Designing an antibody Fv against a four helix bundle protein from a Lentimicrobiaceae bacterium

Target: MRNYRSYDFWKDSLILAKTIYQLTDSFPKYDAIINQMQRAAISIPSNIAEGSSRSSLNDFARYLEISIGSLYELETQIELSYMLKYINKTEYNDLIVNIQSIEKRLHSFIKKIRSIN

Starting Fv, with heavy (HC) and light (LC) chains each numbered sequentially: VH: EVQLLESGGGLVQPGGSLRLSCAASGFMFTLAPLNWVRQAPGKGLEWVSSIYPSDDNIYYADSLKGRFTISRDNSKNTLYLQMNSLRAEDTAVYYCARKENSDMLIWGQGTLVTVSS VL: QSVLTQPPSASGTPGQRVTISCTGTSSNLDEDDSVSWYQQLPGTAPKLLIYGNNKRPSGVPNRFSGSKSGTSASLAISGLRSEDFADYYCGTLNLDTYKYVFGGGTRLEIK

Computed backbone of the complex, before any changes:
């Protein structure tokens, strides 16, 4: 229905997810946070794409809100990873900025599509 | 320590070409939106182009698209601006900048491009 | 084209407070858009002074403050000092087009 591949927040959320997989390669093996972070990261672009298949704008917006929820979950996991010393301050700051940039773009987009209906 | 260093400026004849480079360090280059901003002598700041973490997520000022091409090489931590068909009005100091959300957080010192016969 | 309008100049004396305005339209500076302010000292590159409408990066003194209301933003500088002589620019990212726009700049003179 919609061309989700054209959304910049979908494109950048894929790069974020790839970065989380690469980042967690350096974490202590078998730490449960690895799977949780990877799952949260994948969920962001996945729900954007799934919402794009829905015929109603309300359903689309609900899926985009699920992606925002996954961004908040990932943001929390980045905070914990920094507290555990799994990532350094530069990695922490850069990841938080990237996550919040995608959140802001998604919030703006949801507001636009809700104003149509 | 975050650093951005522009190079490649110089004197060029109208219709000529130049490629500007911006060497970057001190941050996760692949996650950072990067920008070119220019300032003609005695004039204000003018945004030229942005590139986001996804390499196909690129934006240009309306008047410059088609003549200028932004790119990045993640293996060299280097941002580029290819400028073709240069005109006298392209004479300016060109800055690279790292963006954080809506903010040009870190600026380089600039490189001067002079387009003159 | 989208334009952010700033007064071309402002002035004050040491110790005074000055404000610099930045006015947009609903198309380039609505409630979801945030404003940044940049200081450019003579002969130097710009630097970030205010982000997110009203937040200061580390190292920027609290005598610099920002605000935004509707389609207008304001930079306030209290306790003016001679080193505040600079050009000041507002800027914003359009979240629909991802094109960036700067204001025309305000030259602040200290008398």
């Amino acid at each position: 229905m919609r061309n989700y591949r054209s959304y910049d927040f979908w494109k950048d959320s894929l790069i974020l997810a790839k970065t989380i997989y690469q980042l967690t390669d350096s974490f202590p093996k078998y730490d449960a946070i690895i799977n949780q972070m990877q799952r949260a990261a994948i969920s962001i672009p996945s729900n954007i794409a799934e919402g794009s298949s829905r015929s109603s704008l309300n359903d689309f917006a609900r899926y985009l809100e699920i992606s925002i929820g996954s961004l908040y979950e990932l943001e929390t996991q980045i905070e914990l990873s920094y507290m555990l010393k799994y990532i350094n301050k530069t990695e922490y700051n850069d990841l938080i900025v990237n996550i919040q940039s995608i959140e802001k773009r998604l919030h703006s987009f949801i507001k636009k599509i809700r104003s149509i209906n | 320590e975050v650093q951005l260093l522009e190079s490649g400026g110089g004197l060029v004849q109208p219709g000529g070409s130049l490629r500007l480079s911006c060497a970057a360090s001190g941050f996760m280059f692949t996650l950072a939106p990067l920008n070119w901003v220019r300032q003609a002598p005695g004039k204000g700041l003018e945004w030229v182009s942005s590139i986001y973490p996804s390499d196909d997520n690129i934006y240009y000022a309306d008047s410059l698209k088609g003549r200028f091409t932004i790119s990045r090489d993640n293996s060299k931590n280097t941002l580029y601006l290819q400028m073709n068909s240069l005109r006298a009005e392209d004479t300016a100091v060109y800055y690279c900048a790292r963006k954080e959300n809506s903010d040009m957080l870190i600026w380089g010192q600039g490189t001067l491009v002079t387009v003159s016969s | 084209q989208s334009v952010l309008t700033q007064p071309p100049s402002a002035s004050g004396t040491p110790g005074q407070r000055v404000t610099i305005s930045c006015t947009g339209t609903s198309s380039n500076l609505d409630e979801d858009d945030s404003v940044s302010w940049y200081q450019q000292l003579p002969g130097t590159a710009p630097k970030l002074l205010i982000y997110g409408n009203n937040k200061r990066p580390s190292g920027v003194p609290n005598r610099f403050s920002g605000s935004k209301s509707g389609t207008s933003a304001s930079l306030a500088i209290s306790g003016l000092r001679s080193e505040d002589f600079a050009d000041y620019y507002c800027g914003t990212l359009n979240l629909d087009t991802y094109k960036y726009v700067f204001g025309g700049g305000t030259r602040l003179e200290i008398k």

All structures here are computed, and every statement about binding rests on a prediction, not a measurement.

1. What does HC S102→L do in CDR-H3? Result: The mutant is predicted to bind better and becomes the parent. The serine only grazes target K104, whereas leucine rests against both K104 and S101. Its larger nonpolar side chain probably suits the hydrocarbon stem of the lysine.

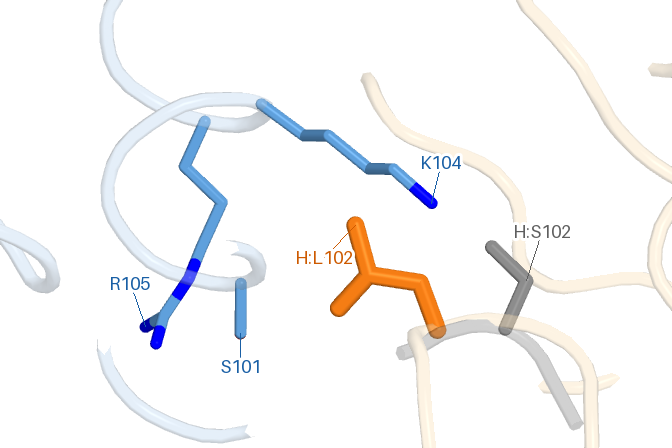
HC S102→L beside target S101, K104 and R105, with the old side chain gray, the new one orange and the target blue. In every panel, a dashed line is a polar contact in that particular model; some don't hold up in repeat predictions, and the text doesn't count them.

2. How does HC G26→E/HC S54→V/LC L95→W fare? Result: It ranks far lower and is dropped. In the parent, HC S54 in CDR-H2 lies against target K11 and makes a backbone hydrogen bond to D12, while HC G26 and LC L95 brush target T90 and S108, respectively. All three replacements are larger, so crowding is possible, but the mutant has no reliable pose in which to check.

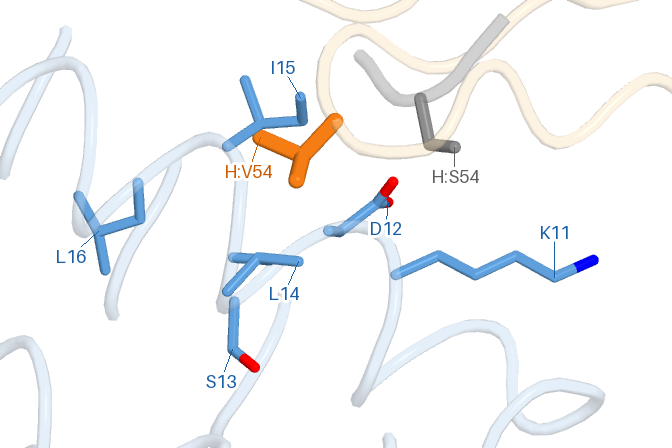
HC S54→V laid onto the parent's pose, near target K11, D12 and I15.

3. Can the Fv take HC Y52→F/S54→L/R98→K? Result: Predicted binding is far worse, and the parent stays. The substitutions remove the hydroxyl of HC Y52, which sits against target R105, enlarge HC S54, and alter HC R98, the salt-bridge partner of target D94. The model cannot place this mutant with confidence, and no single change can be blamed.

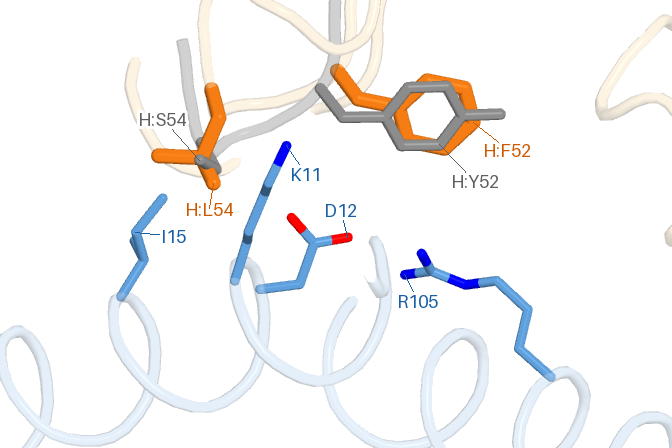
HC S54→L and Y52→F with target K11, D12, I15 and R105.

4. What follows from HC S54→G/N57→L, both in CDR-H2? Result: This pair ranks far lower and is discarded. The parent's HC N57 touches target D8 and K11 and hydrogen-bonds to D12. Leucine's side chain cannot make that bond, and glycine removes the serine side chain beside target K11. Losing polar groups at this charged patch may matter, though the pose is too uncertain to tell.

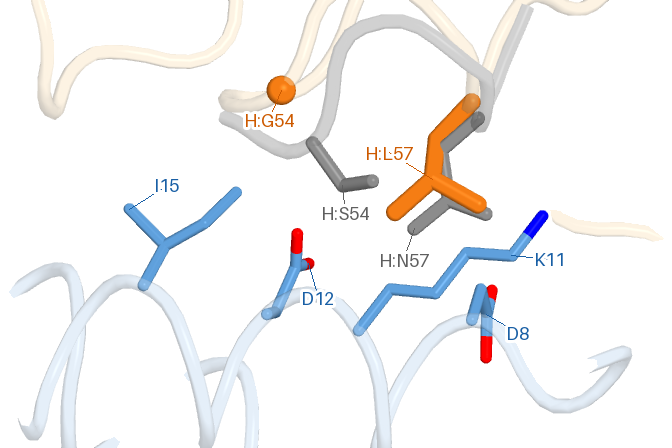
HC N57→L and S54→G with target D8, K11, D12 and I15.

5. How does HC K99→E/HC E100→D/LC D30→G compare? Result: It ranks higher and is the new parent. In CDR-H3, HC D100 settles against target V97, which the longer glutamate hardly reached, and LC L95 now leans on target S108. The other two positions have no steady target contact before or after, so the contacts only partly explain the gain.

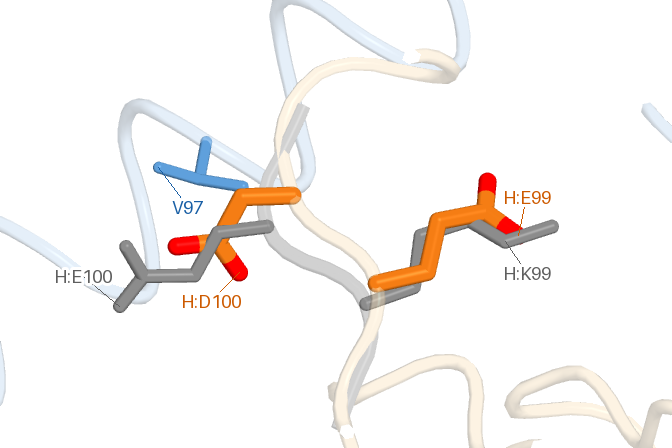
HC E100→D and K99→E with target V97.

6. What happens with HC D56→N/HC Y59→I/HC R98→G/LC D32→Q? Result: The mutant is predicted to bind far worse, has no dependable pose, and is not kept. In the parent, HC D56 lies against target K11, HC Y59 hydrogen-bonds to target D8, and HC R98 and LC D32 form salt bridges with target D94 and K111, respectively. Stripping three charges and a hydroxyl at once plausibly costs too much polar pairing.

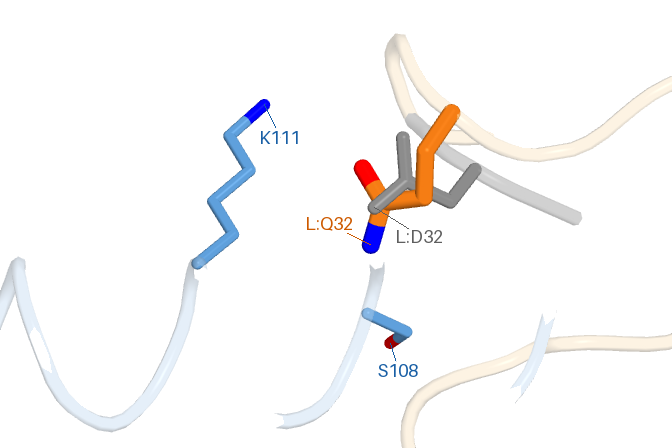
LC D32→Q with target S108 and K111.

7. Does HC L34→M in CDR-H1 matter? Result: The ranking is about the same, so the parent keeps leucine. Neither residue makes steady contact with the target, which may be why this exchange of similar hydrophobic side chains goes unnoticed.

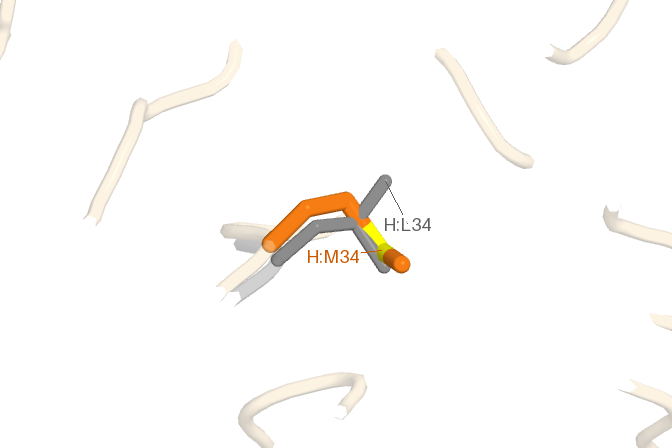
HC L34→M, with no target residue close enough to be drawn.

8. Where does HC Y52→W/HC P53→H/LC D32→Q/LC L95→H land? Result: It ranks far below the parent and is set aside. The parent places HC Y52 on target R105, HC P53 on target D12 and I15, LC D32 by target K111, and LC L95 on target S108. Bulkier rings in CDR-H2 and the loss of an acid could each disturb this fit, but no trustworthy pose emerges to distinguish them.

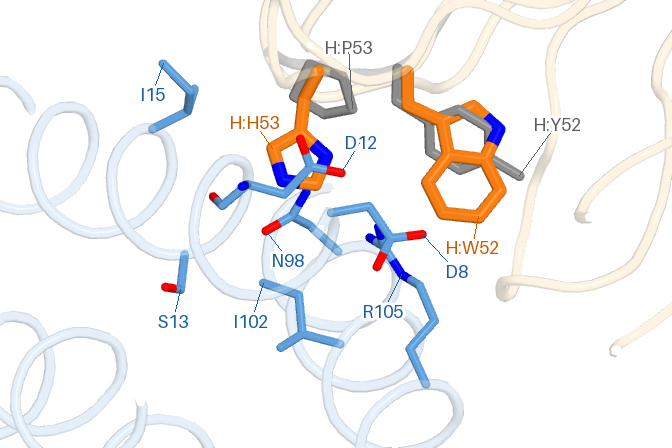
HC P53→H and Y52→W laid onto the parent's pose, near target D12, I15 and R105.

9. What is the effect of HC T30→V/N101→Y? Result: Predicted binding is better, and both substitutions carry forward. In CDR-H1, valine keeps threonine's light touch on target I15 and adds one on T19. In CDR-H3, tyrosine skims target V97 and K104 but gives up asparagine's backbone hydrogen bond to K104. HC N57 also slips off target K11. Extra nonpolar surface may help, although such faint contacts are a thin explanation.

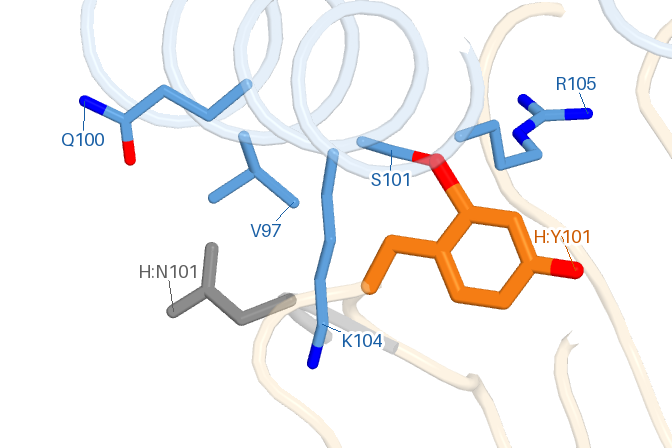
HC N101→Y with target V97, Q100 and K104.

10. How does the Fv respond to HC P33→I/D55→P? Result: The mutant ranks higher and takes over as parent. Isoleucine in CDR-H1 just reaches target S101, where proline had no steady contact, and HC position 55 in CDR-H2 stays off the target. Elsewhere, HC N57 returns to target K11 with a hydrogen bond, HC Y101 gains a backbone hydrogen bond to target K104, and LC Y98 lets go of target D8. Moving prolines may help indirectly by reshaping the loops.

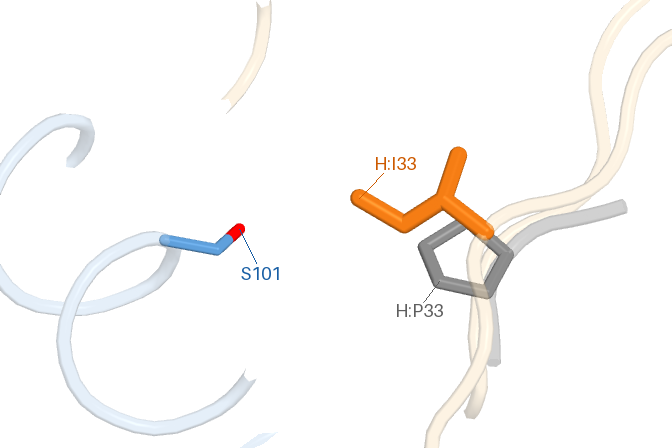
HC P33→I with target S101.

11. What comes of HC Y52→R/S54→E? Result: It is predicted to bind far worse and is dropped. Arginine forms a salt bridge with target D12 but brings positive charge close to R105, where tyrosine had rested. Glutamate touches target K11 and I15 without serine's backbone hydrogen bond to D12. HC N57 loses its hold on target D8 and its hydrogen bond to K11, though LC Y98 regains D8. Repulsion and lost bonds seem to outweigh the new salt bridge.

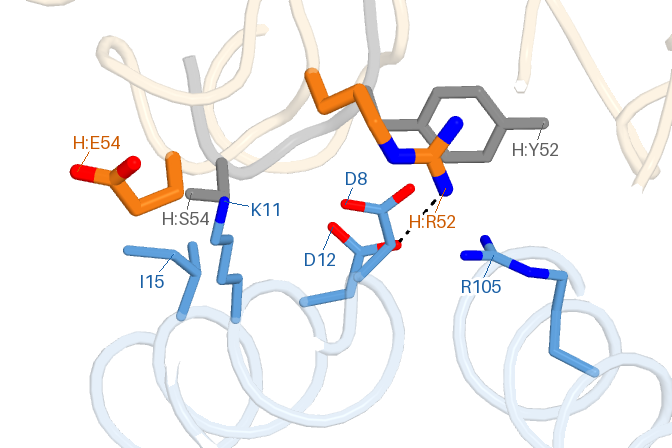
HC S54→E and Y52→R with target K11, D12, I15 and R105.

12. How does HC L31→I/Y52→L/S54→N/Y59→S perform? Result: It ranks far lower, leaving the parent unchanged. HC I31 retains leucine's contacts with target T19, L95 and N98 and adds D94, and HC N54 preserves those of serine. However, HC L52 lies against target D8 instead of R105, and HC S59 lacks tyrosine's hydrogen bond to D8. HC N57 also loses its bond to target D12, and HC L102 leaves target R105. The two missing tyrosines are the likelier cause, though neither is tested alone.

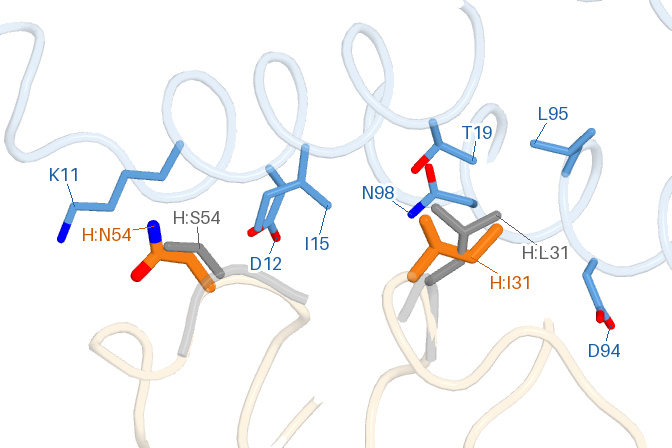
HC L31→I and S54→N with target K11, D12, T19, D94, L95 and N98.

13. What does HC N57→S/LC S34→E change? Result: Predicted binding is essentially unchanged, and neither substitution is kept from this mutant. The shorter HC S57 gives up hydrogen bonds to target D8, K11 and D12 and only grazes the first two. In CDR-L1, glutamate turns a faint contact with target K104 into a salt bridge. Loss and gain may cancel, or both may be small.

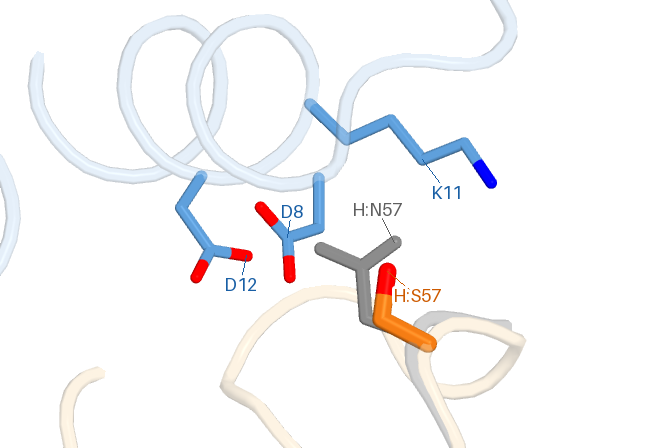
HC N57→S with target D8, K11 and D12.

14. What about HC M28→N/Y101→N? Result: The mutant ranks lower, so the parent stands. In CDR-H1, HC N28 keeps methionine's contact and backbone hydrogen bond with target D94 but no longer reaches E91. HC N101 retains the backbone bond to target K104 while losing tyrosine's contacts with V97 and Q100, and HC P53 leaves target I15. The smaller polar side chains probably cover too little surface.

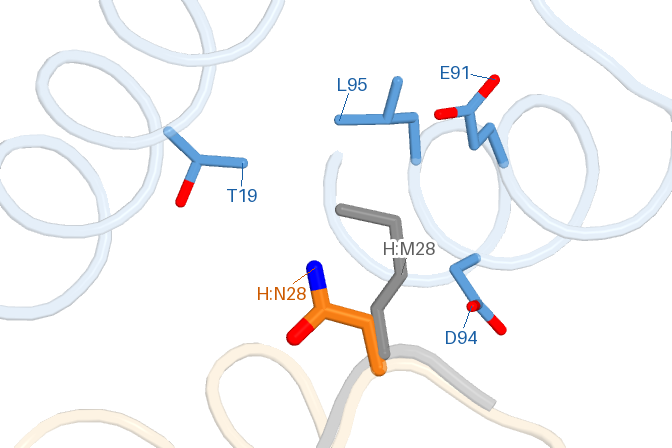
HC M28→N with target T19, E91, D94 and L95.

15. What does HC A32→R/N57→S/D103→A/M104→F bring? Result: This mutant is predicted to bind better and replaces the parent. In CDR-H1, where alanine had no steady contact, arginine lies along target D94 and V97 and takes over the D94 salt bridge from HC R98. HC S57 hydrogen-bonds to target D8 but lacks asparagine's bonds to K11 and D12. HC positions 103 and 104 remain off the target. HC Y52 adds contact with target D12 and a hydrogen bond to R105, while HC Y101 loses target Q100 and its bond to K104. The arginine is a plausible contributor, but its effect is not isolated.

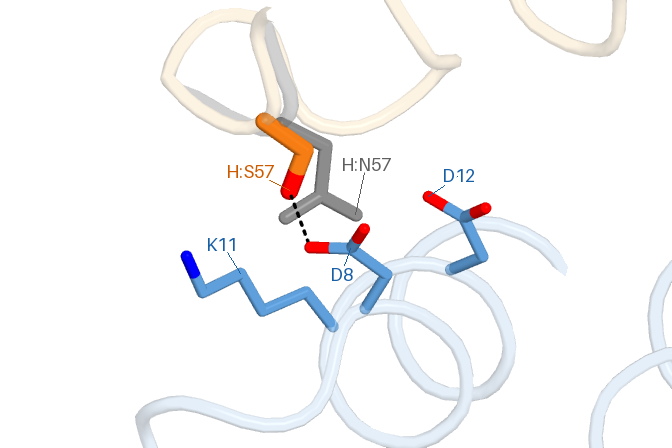
HC N57→S with target D8, K11 and D12.

Mutant 15 is the best design overall, combining the substitutions of mutants 1, 5, 9, 10 and 15. It ranks far higher than the starting Fv, and its interface is modelled with confidence.

Final Fv: VH: EVQLLESGGGLVQPGGSLRLSCAASGFMFVLRILNWVRQAPGKGLEWVSSIYPSPDSIYYADSLKGRFTISRDNSKNTLYLQMNSLRAEDTAVYYCAREDYLAFLIWGQGTLVTVSS VL: QSVLTQPPSASGTPGQRVTISCTGTSSNLGEDDSVSWYQQLPGTAPKLLIYGNNKRPSGVPNRFSGSKSGTSASLAISGLRSEDFADYYCGTLNLDTYKYVFGGGTRLEIK

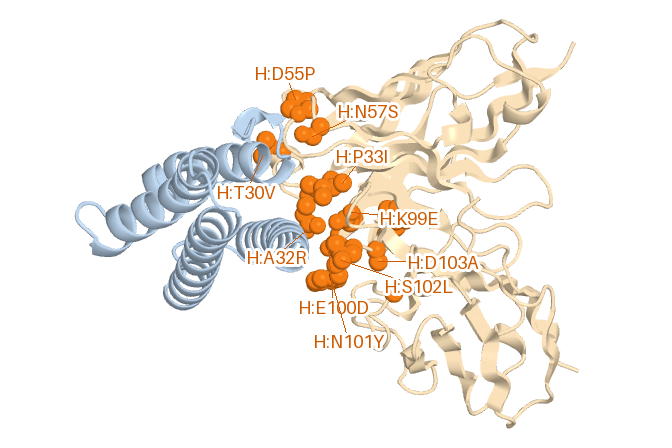
The final complex, with the target pale blue, the Fv pale orange and side chains that differ from the start as orange spheres.

The predictions favor a binder that pairs with the charges on this helical face and covers the nonpolar surface between them. At target D8, K11, D12, I15 and R105, they favor a CDR-H2 with tyrosines at HC 52 and 59, compact P53 and S54, an acid at 56, and a small polar residue, asparagine or serine, at 57. Around target E91, D94, L95 and N98, they favor hydrophobic HC M28 and L31, with an arginine to meet D94. Target V97 and the stem of K104 suit larger side chains such as HC Y101 and L102, the latter being the only gain shown by a lone substitution. In the final model, the acids HC E99 and LC D32 pair with target R105 and K111, while LC L95 covers target S108.

The predictions argue against positive charge beside target R105 and against removing several polar partners together. Every mutant that replaces HC Y52, HC S54 or LC D32 ranks far lower, so these are best left in place, with the caution that each was changed only alongside other residues.